Shaping a nanobody to a mixed surface on a bacterial protein

A surface that mingles hydrocarbon side chains with charges and exposed backbone poses a chemical problem: a binder must cover nonpolar area without stranding polar groups away from water. Such a site, built from helices, strands and loops, was presented by a protein from uncultured bacterium extrachromosomal DNA RGI00267. All structures and outcomes described here were computed, and none was measured.

Target sequence: MTYNVYSIRDHLTGFLQPVVEQSDPVALRNFSLTINRYPKEQGHTLTTWRPSDFDFFRIGTFNTDTGELVAEQPPMLIASGLSVVDKEDSNG

Starting nanobody: QVQLQESGGGLVQAGGSLRLSCAASGTIDSNYDMGWYRQAPGKEREFVATINYGGSAIYADSVKGRFTISRDNAKNTVYLQMNSLKPEDTAVYYCAVFHKNYPDRDYWGQGTQVTVSS

Predicted complex (target, then binder):
Amino acid sequence: MTYNVYSIRDHLTGFLQPVVEQSDPVALRNFSLTINRYPKEQGHTLTTWRPSDFDFFRIGTFNTDTGELVAEQPPMLIASGLSVVDKEDSNG
Amino acid sequence: QVQLQESGGGLVQAGGSLRLSCAASGTIDSNYDMGWYRQAPGKEREFVATINYGGSAIYADSVKGRFTISRDNAKNTVYLQMNSLKPEDTAVYYCAVFHKNYPDRDYWGQGTQVTVSS
């Protein structure tokens, strides 16, 4: 079977160690859940990282039957960290 | 599985310093953030600091300028240097690690007591 390969890009330090998932929707859901971890903890919107520092990319595919790893160049931006943050209404 | 072992807690006079350490066993990759949280008696657990693999850190406002978080990726260890300690810093301090891609991979230590006497 073929997995997609993903990496979070830290704008300051580069791409993080890659992970695999079978589909973009599953990978994106997991990214979104982690970015929104503790979204309302005592007035903080972040508890582990700043969403604006990170973007989520698909960088290739991996075939478990053949061992073939294929790069996707350029990497495909799946979502920015800011685009998946749970929002409040912005009245001020 | 990741297991966390905290050390360095204890009793200290106000104005003093302590250095907490937390070693992670198992596989920690660059997707794990490492951090410190604390819980005083009768209060909710609160954020203290986190640090990503690349060394970028975030601090709670109450500890900025007094506490410094750092990590040694070769040793899978996170540190918290606590200076200018105040009685309100008294709490159980918990080490935690969080995976950026897998929301069910949060691991917590057992905690280490820090007591700041006046």

Numbering runs sequentially along each chain and follows no antibody scheme. Each round mutated the template, the best binder so far. Mutated residues belong to the binder, and the partners they touched belong to the target.

Round 1 made Asn31Arg + Phe98Thr. In CDR1, Asn31 hydrogen-bonded to the backbone of target Gln17, while Phe98 in CDR3 lay against Arg37, Tyr38 and Thr48. The pair came out behind in the prediction. No reliable binding geometry emerged, so neither mutation could be singled out.

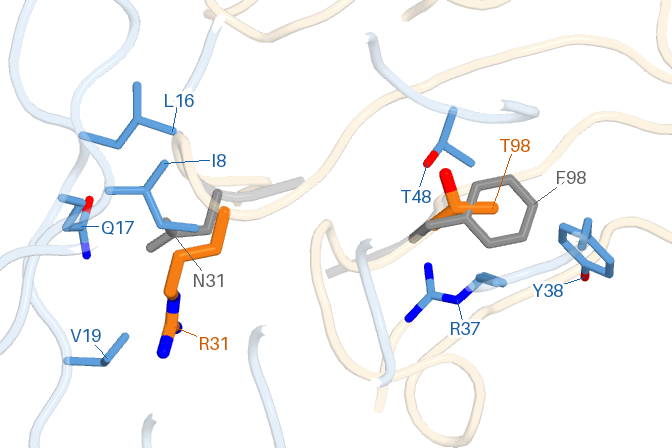
Asn31Arg + Phe98Thr laid onto the template's pose near Gln17, Arg37 and Tyr38, with old side chains gray, new ones orange and target residues blue. In every panel, a dashed line is a polar contact in that particular model; the discussion ignores those that don't recur across predictions.

Round 2 combined Asp33Gln + Lys100Arg. Asp33 of CDR1 touched target Thr48. Lys100 of CDR3 rested among Ile8, Leu16, Trp49 and Phe54, its backbone bonded to Thr34. The calculation disfavored the variant and left its placement uncertain. A bulkier charge may have suited those nonpolar neighbors poorly, though Gln33 could also have been responsible.

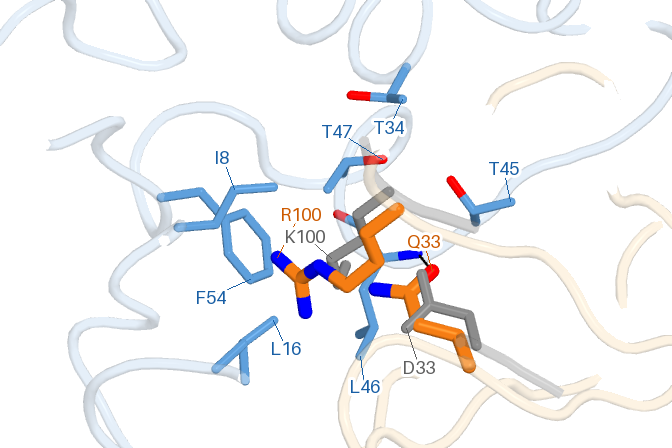
Asp33Gln + Lys100Arg near target Ile8, Leu16, Thr34 and Phe54.

Round 3 tested Phe98Ile alone, replacing the ring that met target Arg37, Tyr38 and Thr48. Predicted affinity fell, and the complex could not be modelled with confidence. A branched side chain perhaps could not substitute for a flat aromatic face.

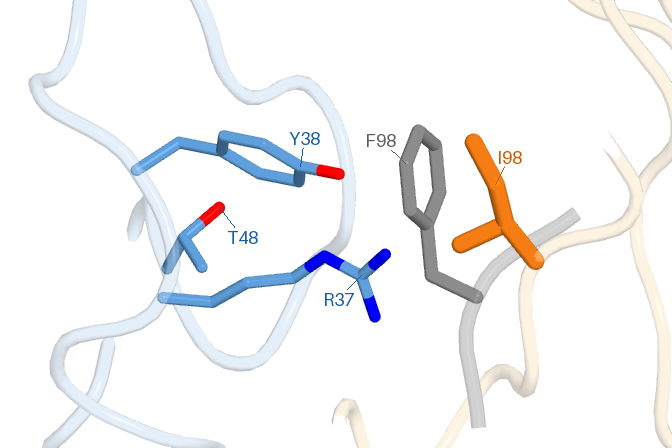
Phe98Ile beside target Arg37, Tyr38 and Thr48.

Round 4 made Phe98Tyr, adding a hydroxyl to that same ring. This too came out behind, without a dependable pose. Aromaticity alone was apparently insufficient, and the hydroxyl may have lacked room or a partner.

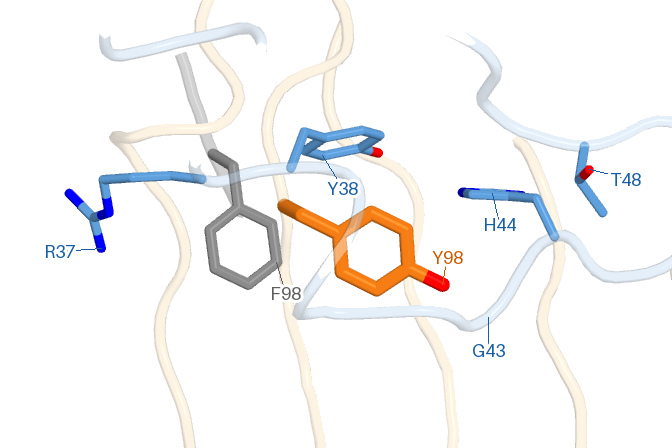
Phe98Tyr among target Arg37, Tyr38, His44 and Thr48.

Round 5 introduced Asn31Ala + Asp33Asn, at the residues that bonded to target Gln17 and touched Thr48, respectively. The pair was disfavored by the calculation, which found no convincing arrangement. Alanine cannot make a side-chain hydrogen bond and asparagine lacks aspartate's charge, so either loss might have mattered.

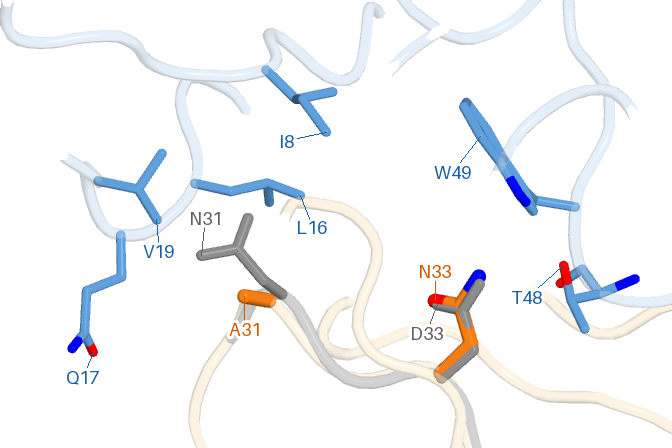
Asn31Ala + Asp33Asn laid onto the template's pose near target Gln17, Thr48 and Trp49.

Round 6 made Lys100Leu, removing the charge beside target Ile8, Leu16, Trp49 and Phe54. Predicted affinity rose, and the variant became the template. The nanobody shifted: Leu100 kept the backbone bond to Thr34 and now met Thr45, while binder Asp33 touched Thr45 and bonded to the Leu46 backbone. Binder Phe98 left Arg37 and Tyr38. Shedding a charge in nonpolar surroundings probably helped, as may the new seating.

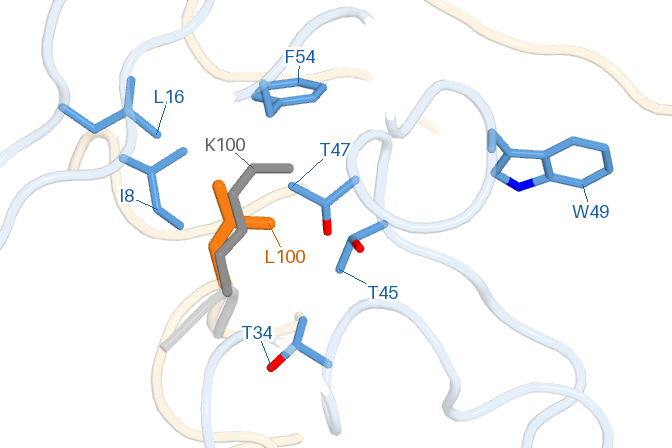
Lys100Leu among target Ile8, Leu16, Thr34, Thr45 and Trp49.

Round 7 paired Asp29Asn + Ile58Tyr. Asp29 of CDR1 touched and hydrogen-bonded to target Gln17, and Ile58 of CDR2 lay on Leu46 and Trp49. The variant came out far behind in the prediction. Asn29 preserved its contacts, and Tyr58 even added Arg50 and a hydrogen bond to Asp53. However, binder Asp33 and Leu100 lost Thr45, and binder Thr50 lost its bond to the His44 backbone. The larger ring may have disturbed the fit along this loop.

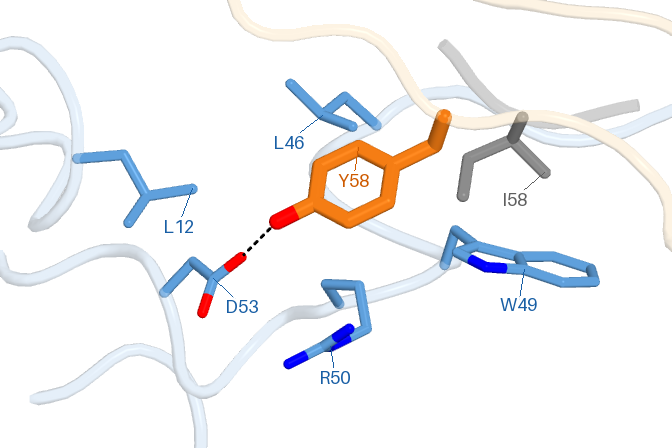
Ile58Tyr beside target Leu46, Trp49, Arg50 and Asp53.

Round 8 tried Asp33Glu, lengthening the acid that touched target Thr45 and bonded to the Leu46 backbone. Predicted affinity fell. Glu33 retained both interactions and also pressed against Leu46, but binder Thr50 no longer bonded to His44. The extra methylene plausibly upset the spacing between binder and loop.

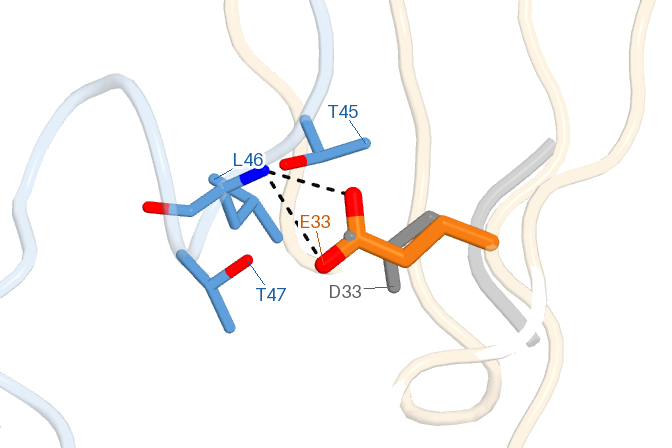
Asp33Glu next to target Thr45, Leu46 and Thr47.

Round 9 made Ser56Gly + Tyr102Asn. Ser56 of CDR2 only grazed target Leu46, whereas Tyr102 of CDR3 covered Val19 and bonded to the Val20 backbone. The calculation strongly disfavored the pair and gave no trustworthy pose. Losing the tyrosine seemed the likelier cause, although glycine could have loosened CDR2.

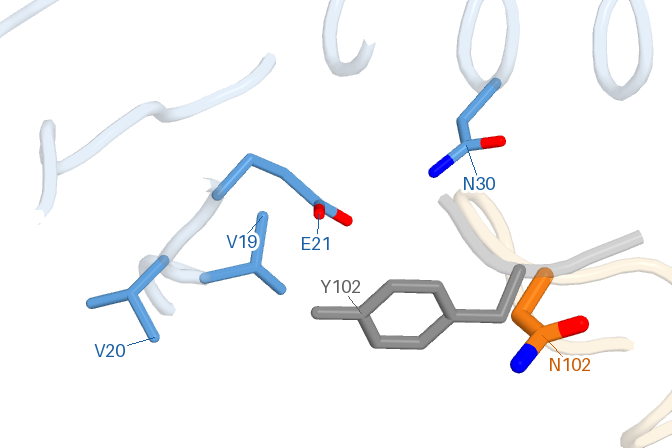
Tyr102Asn near target Val19, Val20, Glu21 and Asn30.

Round 10 combined Ile58Tyr + Asn101Leu. Ile58 lay on target Leu46 and Trp49, and Asn101 of CDR3 touched Ile8 and Val19. The combination came out behind in the prediction. Both positions kept their partners, and Leu101 reached Phe31 and Phe56 as well. Binder Leu100 again lost Thr45, as in the earlier Tyr58 variant, which cast suspicion on the tyrosine.

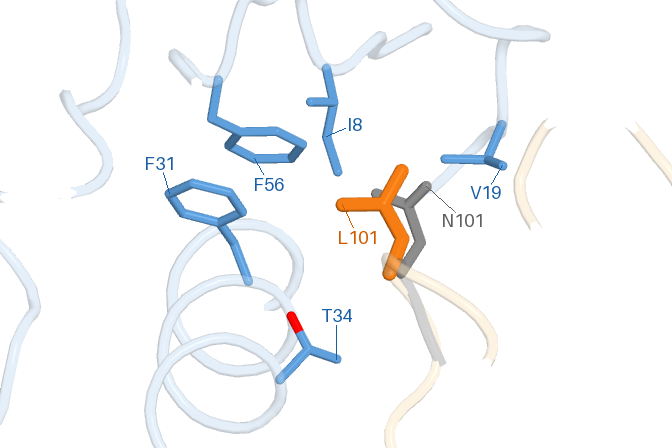
Asn101Leu among target Ile8, Val19, Phe31 and Phe56.

Round 11 made Asp29Lys + Asn101Leu, changing the acid bonded to target Gln17 and the amide beside Ile8 and Val19. The calculation favored this pair, and both mutations were carried forward. Lys29 touched Gln17 without the hydrogen bond, while Leu101 again extended to Phe31 and Phe56. Hydrocarbon probably suited this greasy pocket better than an amide, although the contribution of Lys29 was not separated.

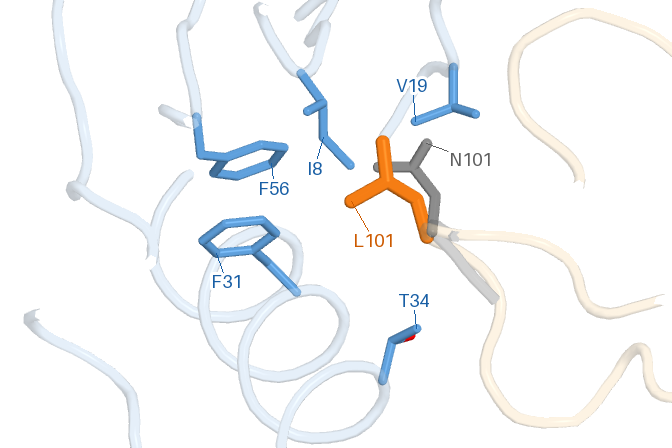
Asn101Leu with target Ile8, Val19, Phe31, Thr34 and Phe56.

Round 12 introduced Ser56Pro, where serine brushed target Leu12, Leu46 and Arg50. Predicted affinity fell. Proline still skimmed both leucines but not Arg50. Such faint contacts explained little, and proline's constrained backbone may have suited CDR2 poorly.

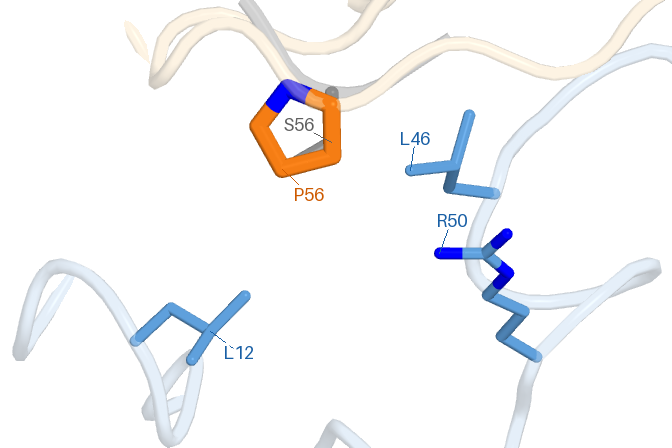
Ser56Pro near target Leu12, Leu46 and Arg50.

Round 13 joined Lys29Asn + Leu101Phe. Lys29 touched target Gln17, and Leu101 sat among Ile8, Val19, Phe31 and Phe56. The variant came out ahead in the prediction and became the template. Asn29 stayed against Gln17. Phe101 kept Val19 and Phe56 but traded Ile8 and Phe31 for Glu21, Ala27 and Asn30, while binder Leu100 also left Ile8. The ring may have fitted better between strand and helix, though Asn29 could share the credit.

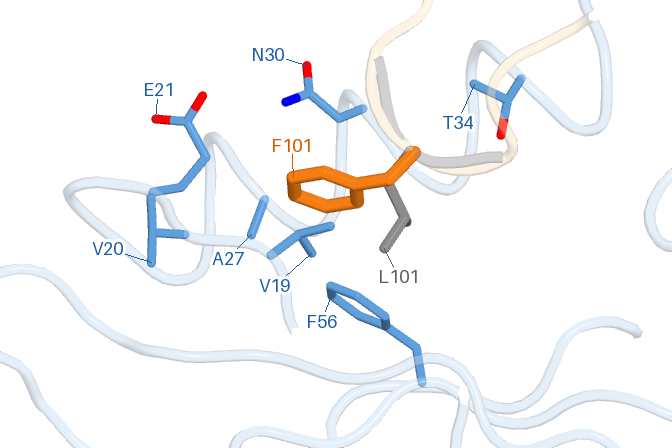
Leu101Phe among target Val19, Glu21, Ala27, Asn30 and Phe56.

Round 14 made Asn29Leu + Tyr102Phe. Asn29 touched target Gln17, and Tyr102 lay on Val19 while bonding to the Val20 backbone. Predicted affinity dropped sharply. Both new residues maintained the packing, but the bond to Val20 vanished. That pointed to the tyrosine hydroxyl as an anchor, although a cost from Leu29 could not be excluded.

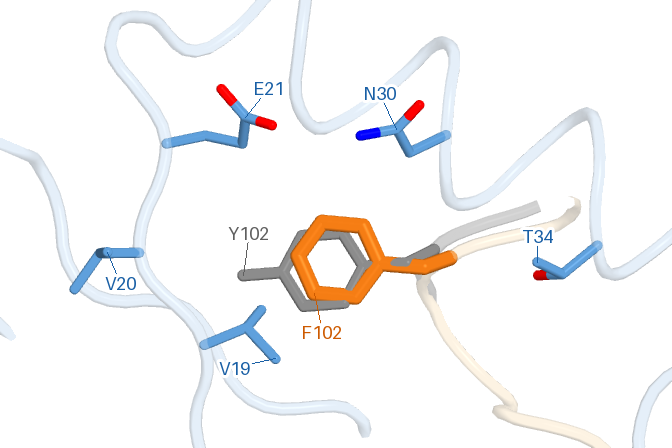
Tyr102Phe beside target Val19, Val20 and Glu21.

Round 15 tested Tyr102Asp + Pro103Val. Next to the tyrosine on target Val19 and Val20, Pro103 rested against Asn30, Leu33 and Thr34, its backbone bonded to Arg37. The pair was disfavored by the calculation. Asp102 merely grazed Thr34, while Val103 kept most of proline's interactions, exchanging Asn30 for packing against Arg37. The short acid presumably could not reach the strand, and the loop may have missed proline's rigidity.

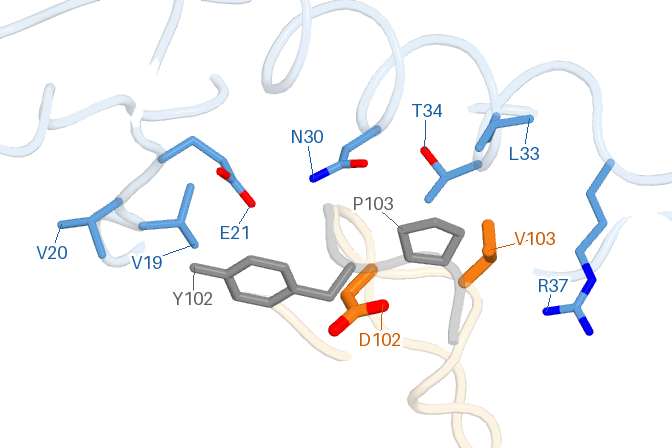
Tyr102Asp + Pro103Val near target Val19, Val20, Leu33, Thr34 and Arg37.

Round 16 combined Phe101Leu + Asp106Leu. Phe101 touched target Val19, Glu21, Ala27, Asn30 and Phe56, and Asp106 of CDR3 formed a salt bridge with Arg37. The variant came out behind in the prediction. Leu101 returned to its earlier partners, Leu106 made no lasting contact, and binder Tyr102 lost its packing against Val19. Giving up the ion pair, the ring or both could have accounted for the decline.

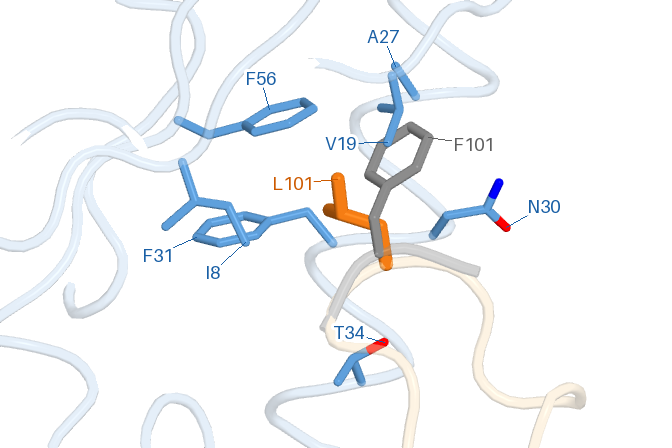
Phe101Leu among target Ile8, Val19, Phe31 and Phe56.

Round 17 made Ile51Leu, at a CDR2 residue in only marginal contact with target Leu46. Predicted affinity fell steeply. Leu51 had no consistent partner, while binder Phe98 and Asp106 gained packing against Arg37. These contacts did not explain so large an effect; isoleucine's branching may have supported the shape of CDR2.

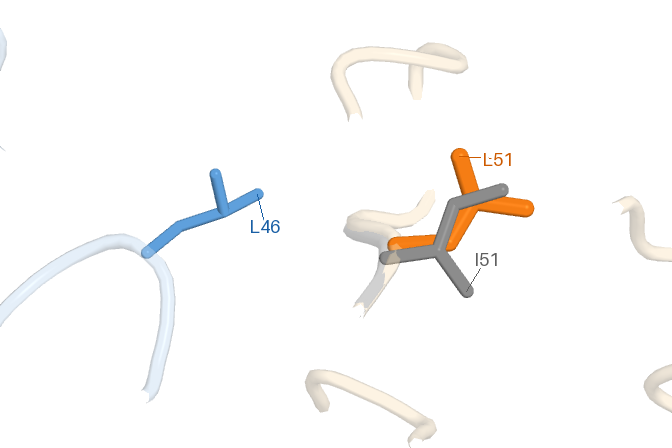
Ile51Leu near target Leu46.

The best design was the template from round 13, which differed from the start by Asp29Asn + Lys100Leu + Asn101Phe. It came out far ahead of the starting nanobody in the prediction, with a confidently modelled interface.

Final nanobody: QVQLQESGGGLVQAGGSLRLSCAASGTINSNYDMGWYRQAPGKEREFVATINYGGSAIYADSVKGRFTISRDNAKNTVYLQMNSLKPEDTAVYYCAVFHLFYPDRDYWGQGTQVTVSS

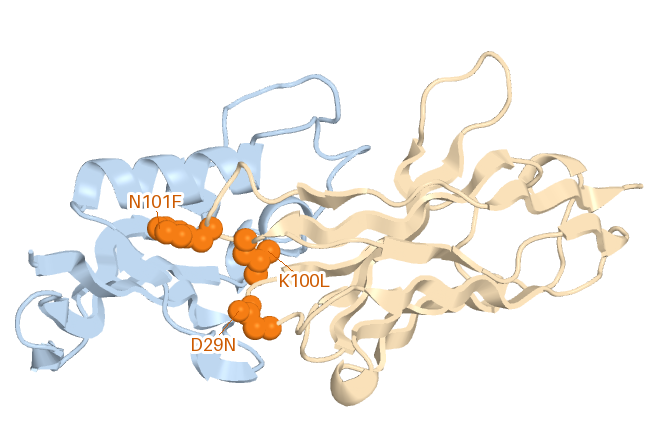
The whole final complex, with the target pale blue, the binder pale orange and the side chains that differ from the start as orange spheres.

The predictions favored a binder with an uncharged, largely nonpolar stretch in CDR3: leucine at 100 against target Thr45 and Thr47, phenylalanine at 101 against Val19, Ala27 and Phe56, and proline at 103 against the helix bearing Leu33 and Thr34. Polar groups were favored where they had definite partners. Binder Tyr102 reached the Val20 backbone, Asp106 paired with Arg37, Ser30 and Asn31 held the Gln17 backbone, and Asn52 bonded to Asp10. Several of these preferences rested on paired mutations or on contacts alone. Position 29 touched Gln17 with every side chain tried, and its preference was less clear.

Around target residues 44 to 49, the calculation favored a close fit: the short Asp33 and Thr50 bonding to backbone, Phe98 against His44 and Thr45, and the compact Ile58 on Leu46 and Trp49. The changes to avoid, on these predictions, were a positive charge at 100, greater length at 33, a bulky ring at 58, replacement of Phe98 or Tyr102, and even leucine at 51 or proline at 56, where direct contact with the target was slight.